Scientist: The target is acyl carrier protein from Pseudomonadota: MTLVSPDQALATLTEVFREVFDEEGIVLTLETTADDIEEWDSLNQIKLIISCEKAFDIRLKPREINGLQNVGEMVDHLVRHFSGA

The starting minibinder is: SNLEEIMKKFEEKAKEGKDAAAKFIADVINKQLPAGGISPEMKKLILEMLKIYLKKYGDPKIVDVMLRFLQ

Modelled complex:
């Protein structure tokens, strides 16, 4: 029954990305893509999923996140997930 | 066959280390997702790679996450 705003989701995702990539300088925007982060390979994508699940205390289905093109789409997915408790 | 070639490459990557092996498996899985599904033959290959990875490195957490991709 916890609601998450887009700003809260983005802030939490930023912390997730910083931890996974070990880079405190990462600043996410809604337009951020895999091309914007040099080390965003297949393994780090899986690590991001794991860390995101822990950070939001949720379970992510790979098919639900397959094809997301940027951080904004992921934020929208997360906000939608928490809107239905 | 193409599947045998993939397994040979995986075995080479597994000799390089845990991260190289994991990256190889992750790459194989991610290349299958856009096609809307993973063929039974490819699932079997990925499961075999994950089994070898787990036996060699004993890291069940990354294996568990990768298994979720094999729906």
């Amino acid at each position: 029954m916890t609601l998450v705003s887009p700003d809260q989701a983005l802030a939490t995702l930023t912390e997730v990305f910083r931890e996974v990539f070990d880079e405190e300088g990462i600043v996410l925007t809604l337009e951020t893509t895999a091309d914007d982060i040099e080390e965003w390979d297949s393994l780090n994508q899986i690590k991001l999923i794991i860390s995101c699940e822990k950070a939001f205390d949720i379970r992510l289905k790979p098919r639900e996140i397959n094809g997301l093109q940027n951080v904004g789409e992921m934020v929208d997915h997360l906000v939608r997930h928490f809107s239905g408790a | 066959s193409n599947l045998e070639e993939i397994m040979k490459k995986f075995e080479e990557k597994a000799k390089e280390g845990k991260d190289a092996a994991a990256k190889f498996i992750a790459d194989v899985i991610n290349k299958q997702l856009p096609a809307g599904g993973i063929s039974p033959e490819m699932k079997k290959l990925i499961l075999e790679m994950l089994k070898i990875y787990l036996k060699k490195y004993g890291d069940p957490k990354i294996v568990d996450v990768m298994l979720r991709f094999l729906q």

All structures and binding outcomes here are computed, not measured.

The first substitution is F69D, in binder helix 4. Does it make a worse binder?

Colleague: The starting design has no reliable pose, so Phe69 has no assignable partners. No, predicted binding is far better, and this variant becomes the incumbent. Asp69 rests against target Pro62 and Arg63, forming a salt bridge and backbone hydrogen bonds with Arg63, which probably anchor the helix.

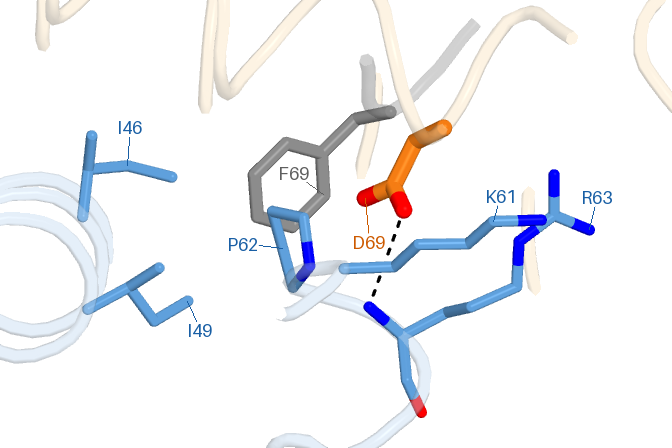
F69D near target Pro62 and Arg63, with the old side chain gray, the new one orange and target residues blue. Dashes in these pictures mark polar contacts in a single prediction; only those that persist from model to model count as bonds in the text.

Scientist: Binder Lys23 lies against target Asp41 and Leu43, and binder Leu33 against target Arg63. Is K23S/L33T a stronger or weaker candidate?

Colleague: Weaker, by prediction. Both smaller residues only graze the target. The lost packing likely outweighs a new hydrogen bond from binder Asn30 to target Ser42.

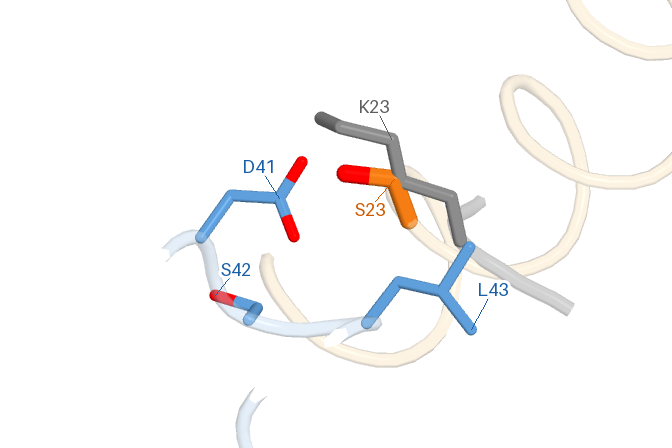
K23S beside target Asp41, Ser42 and Leu43.

Scientist: How does D64N/R68L alter recognition?

Colleague: Binder Asp64 grazes target Arg59. Binder Arg68, though near that like charge, pairs with target Glu53, hydrogen-bonds to the target's Leu60 backbone and touches its Lys61. Predicted recognition worsens sharply, leaving no dependable pose. Leucine cannot make arginine's polar bonds, a plausible cause, though neither substitution is isolated.

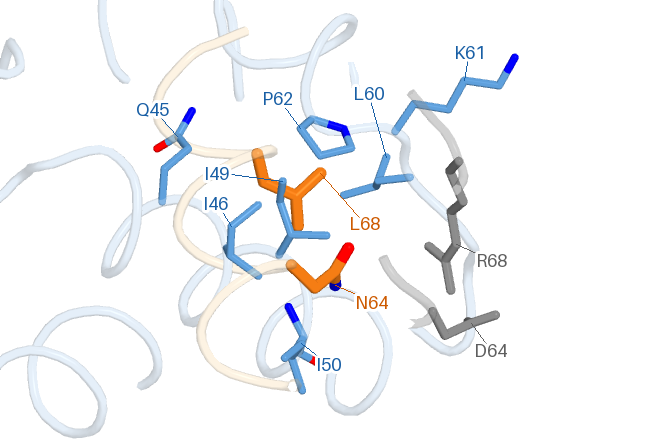
D64N/R68L overlaid on the earlier pose, near target Leu60, Lys61 and Pro62.

Scientist: True or false: with D19M/R68I, the binder no longer matches the incumbent.

Colleague: Binder Asp19 touches target Leu43 and pairs with target Lys47, while binder Arg68 holds target Glu53. True, it is expected to bind far less well. No convincing pose emerges, perhaps because both salt bridges are removed.

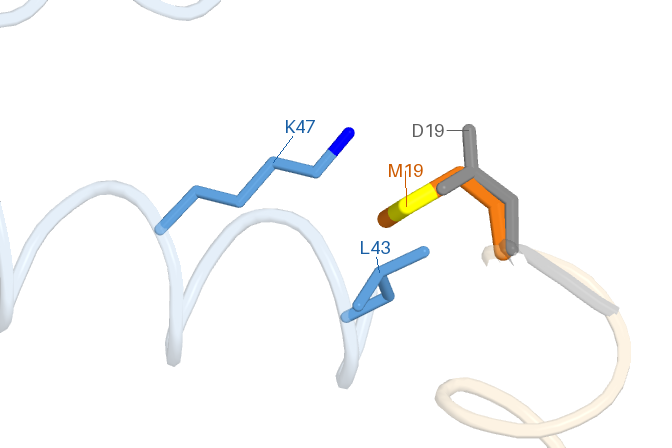
D19M overlaid on the earlier pose, beside target Leu43 and Lys47.

Scientist: Binder Asp64 skims target Arg59, and binder Asp69 grips target Arg63. Is the effect of D64S/D69I on affinity positive, negative or null?

Colleague: Strongly negative, as modelled. Ser64 has no stable partner, and Ile69 meets target Ile49 and Pro62 but loses the bonds to Arg63. The binder shifts, breaking its Asp19 bridge to target Lys47. Losing the Arg63 anchor may allow that slide.

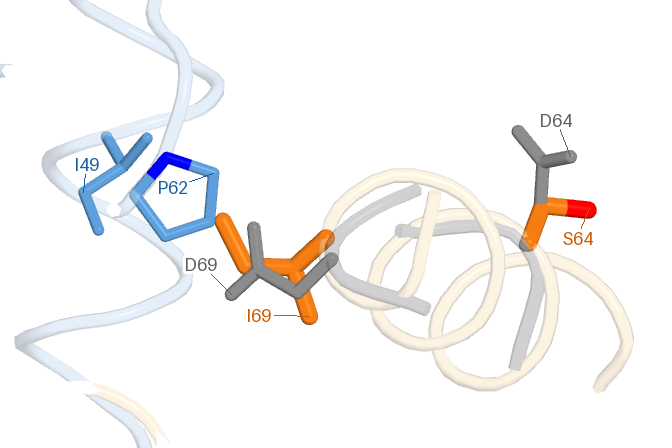
D64S/D69I near target Ile49 and Pro62, with the old binder overlaid on the new pose.

Scientist: Binder Val65 nestles among target Ile46, Ile49, Ile50 and Pro62. Does V65M improve binding?

Colleague: No, predicted binding is far worse, with no trustworthy pose. Methionine is also hydrophobic, but may be too long for this hollow.

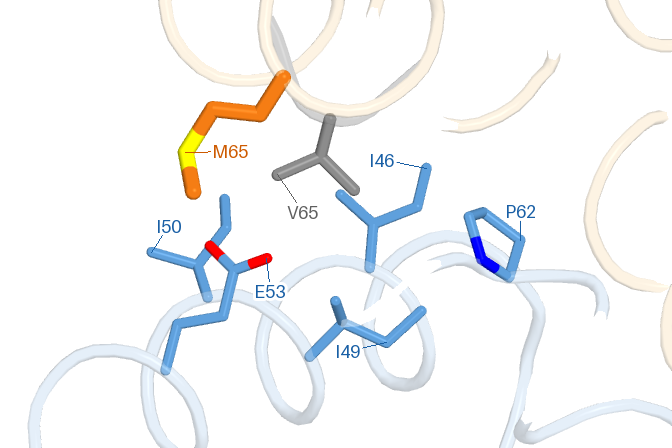
V65M among target Ile46, Ile49, Ile50 and Pro62.

Scientist: Binder Lys61 touches target Ile50, and binder Asp69 holds target Pro62 and Arg63. Is the binder worse after K61E/D69M?

Colleague: No, it is predicted to bind far better and becomes the incumbent. Glu61 keeps the Ile50 contact and adds a salt bridge to target Lys54. Met69 covers target Ile46 and Pro62, retaining a backbone hydrogen bond to Arg63. Both charge matching and hydrophobic packing may contribute.

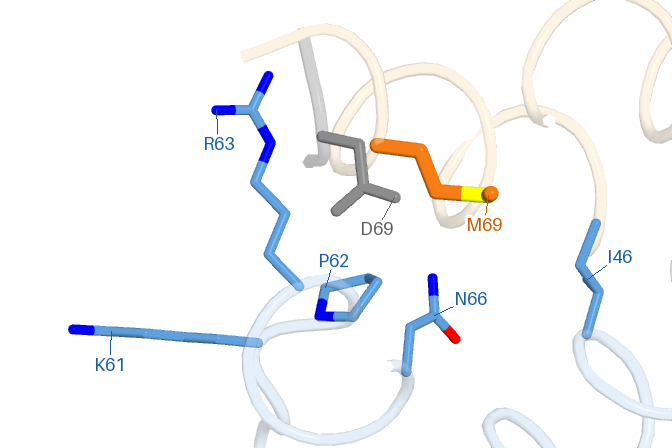
D69M near target Ile46, Pro62 and Arg63.

Scientist: Binder Pro34, in helix 2, and Gly58, in a loop, make no lasting target contact. Is P34A/G58N stronger or weaker?

Colleague: Stronger, the predictions suggest, and both substitutions carry forward. Neither new residue engages the target, so contacts don't explain the gain. Replacing proline might steady the helix.

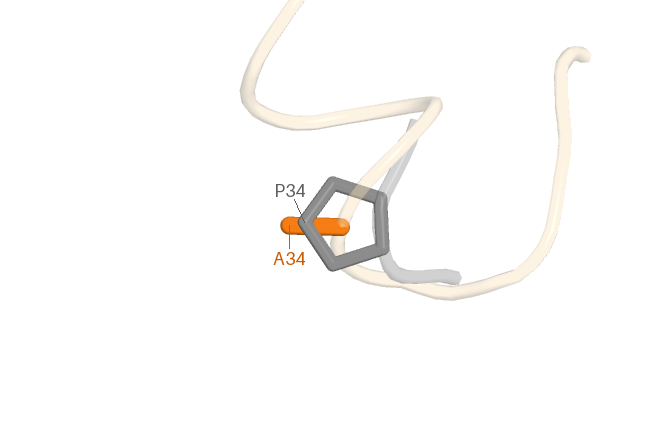
P34A, with no target residue close enough to draw.

Scientist: How does V65L alter recognition, given binder Val65's seat among the target's three isoleucines and Pro62?

Colleague: Modelled recognition worsens greatly. Leu65 reaches only target Ile46 and Ile50, and binder Ile62 loses its hold on Ile46. As with methionine, the site seems to reject extra bulk.

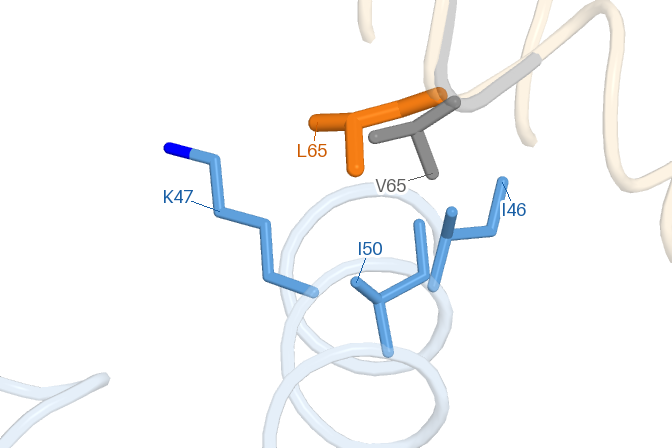
V65L near target Ile46, Lys47 and Ile50, with the old binder overlaid on the new pose.

Scientist: Binder Asn2 and Glu41, in helices 1 and 3, have no regular target partners. True or false: N2P/E41D binds less well.

Colleague: False; expected binding is about the same, and the incumbent stays. Both positions remain off the interface, which probably explains it.

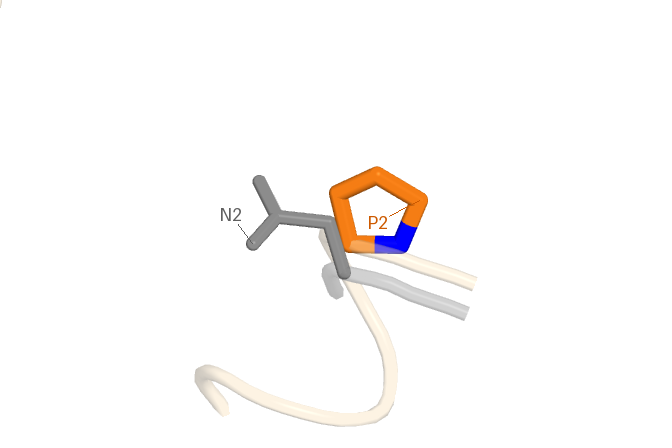
N2P, with no target residue close enough to draw.

Scientist: Binder Asp27 hydrogen-bonds to target Ser42, and binder Arg68 engages target Glu53, Leu60 and Pro62. Is D27S/R68K positive, negative or null for affinity?

Colleague: Strongly negative, by prediction. Ser27 only brushes Ser42. Lys68 keeps the Glu53 bridge and Pro62 contact but misses the Leu60 backbone. Despite new polar contacts from binder Lys23 and Asn30, the two lost hydrogen bonds may cost too much.

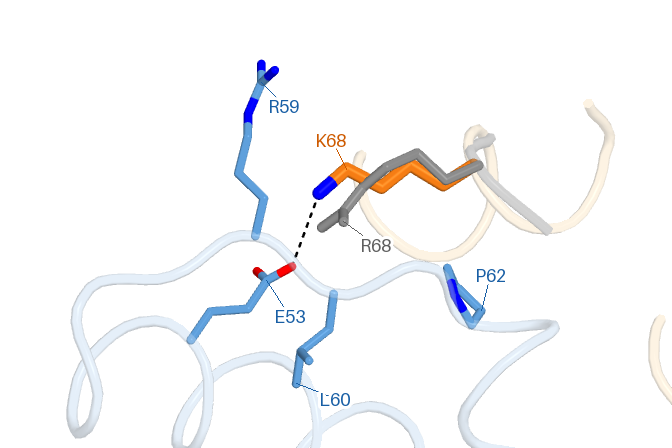
R68K near target Glu53, Arg59, Leu60 and Pro62.

Scientist: Binder Ala22 touches target Leu43, and binder Ile62 touches target Ile46. Does A22Q/I62F improve binding?

Colleague: No, computed binding is far worse. Both new residues meet Leu43 in a shifted pose, where binder Asp19 loses its contacts and binder Glu61 leaves target Ile50. The larger side chains probably push the helices out of register.

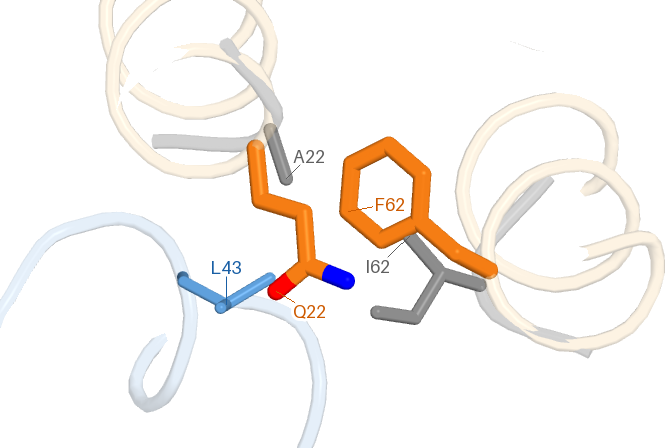
A22Q/I62F beside target Leu43, with the old binder overlaid on the new pose.

Scientist: Binder Leu54, in helix 3, has no steady partner, while binder Met69 covers target Ile46 and Pro62. Is L54N/M69F worse?

Colleague: No, predicted binding is similar, so the incumbent remains. Asn54 stays off the interface. Phe69 contacts target Ile49, Pro62, Arg63 and Asn66, keeping the backbone hydrogen bond to Arg63. The starting residue is thus tolerated here, perhaps because the other substitutions now secure the pose.

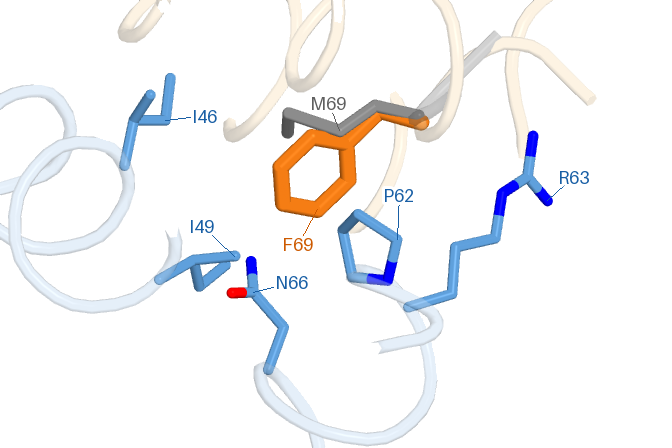
M69F near target Ile49, Pro62, Arg63 and Asn66.

Scientist: Binder Asn30 lightly touches target Ser42 and Asn66. Would N30F be stronger or weaker?

Colleague: Neither; it is modelled as equivalent and isn't kept. Phe30 spreads over target Ser42, Gln45, Ile46 and Asn66, but covering this mostly polar patch with a ring may earn little.

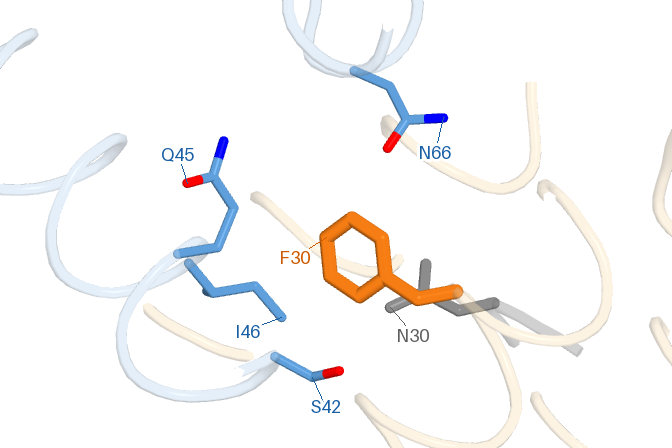
N30F beside target Ser42, Gln45, Ile46 and Asn66.

Scientist: Binder Ile62 leans on target Ile46, and binder Arg68 bonds to target Glu53 and Leu60 near Arg59. How does I62T/R68E alter recognition?

Colleague: Predicted recognition is much poorer. Thr62 only skims target Ile46 and Ile50. Glu68 pairs with Arg59 but gives up Glu53 and Leu60. Relieving the charge repulsion apparently cannot repay the combined losses.

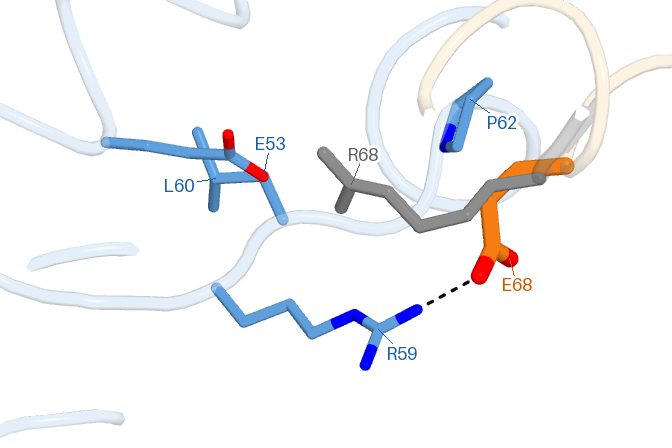
R68E near target Glu53, Arg59, Leu60 and Pro62.

Scientist: Binder Lys23 rests on target Asp41 and Leu43, and binder Met69 bonds through its backbone to target Arg63. True or false: K23P/M69L binds less well.

Colleague: True, by a wide predicted margin. Pro23 keeps only Leu43, while Leu69 touches target Ile46 and Pro62 without the Arg63 bond. Binder Asp19 and Ile62 lose contacts too. Proline may distort helix 2, compounding the missing bond.

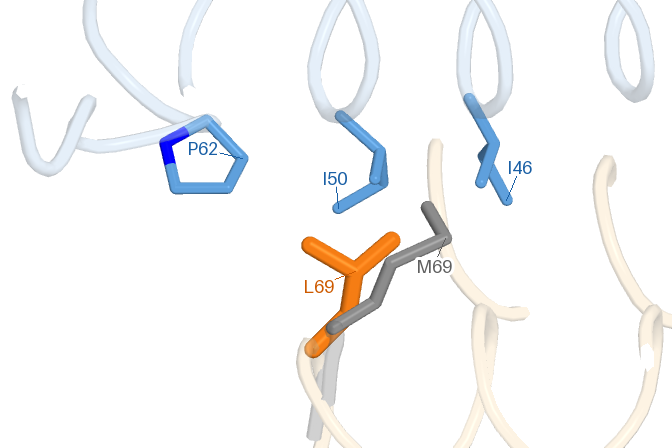
M69L near target Ile46, Ile50 and Pro62, with the old binder overlaid on the new pose.

Scientist: Binder Ala22 and Lys23 both contact target Leu43. Is the effect of A22E/K23V positive, negative or null?

Colleague: Strongly negative for computed affinity. Glu22 still meets Leu43, but Val23 merely grazes target Asp41 and Ser42. The pose shifts and binder Asp19 loses its salt bridge. As with glutamine, a larger residue at binder position 22 may crowd the interface.

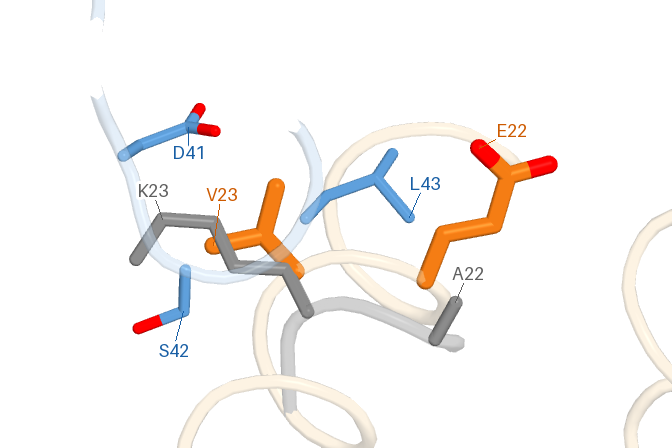
A22E/K23V beside target Asp41, Ser42 and Leu43.

Scientist: Binder Ala26 sits against target Ser42, and binder Arg68 links target Glu53 and Leu60. Does A26Y/R68N improve binding?

Colleague: No, expected binding is far worse, without a credible pose. Tyrosine may be too bulky, and asparagine too short to replace arginine.

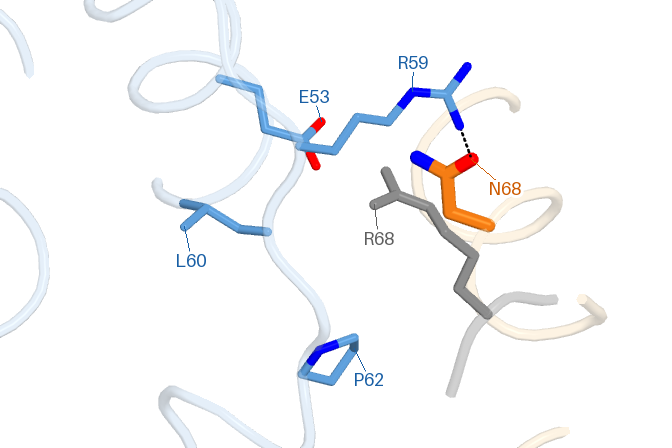
R68N near target Glu53, Arg59, Leu60 and Pro62.

Scientist: Which design is best overall?

Colleague: The one carrying P34A/G58N/K61E/F69M, which has a confident modelled interface and far better predicted binding than the start: SNLEEIMKKFEEKAKEGKDAAAKFIADVINKQLAAGGISPEMKKLILEMLKIYLKKYNDPEIVDVMLRMLQ

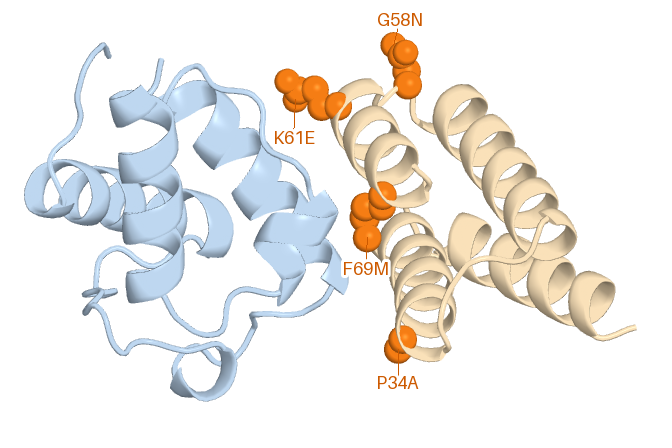
The final complex, with the target pale blue, the binder pale orange and side chains that differ from the start as orange spheres.

Scientist: What does this target want from a binder?

Colleague: The predictions favor closely fitted hydrophobic residues on binder helix 4, namely Ile62, Val65, Met66 and Met69, over the target patch of Ile46, Ile49, Ile50 and Pro62. Binder position 69 can take methionine or phenylalanine, with its backbone bonded to target Arg63. Around that core, they favor binder Glu61 facing target Lys54, and binder Arg68 reaching both target Glu53 and the Leu60 backbone.

On binder helix 2, they favor small residues at 22 and 26, Asp19 for target Lys47, Lys23 against target Asp41 and Leu43, and Asp27 for target Ser42. They disfavor enlarging binder Val65, replacing Arg68, or putting isoleucine or leucine at 69, though only the Val65 warning rests on single substitutions.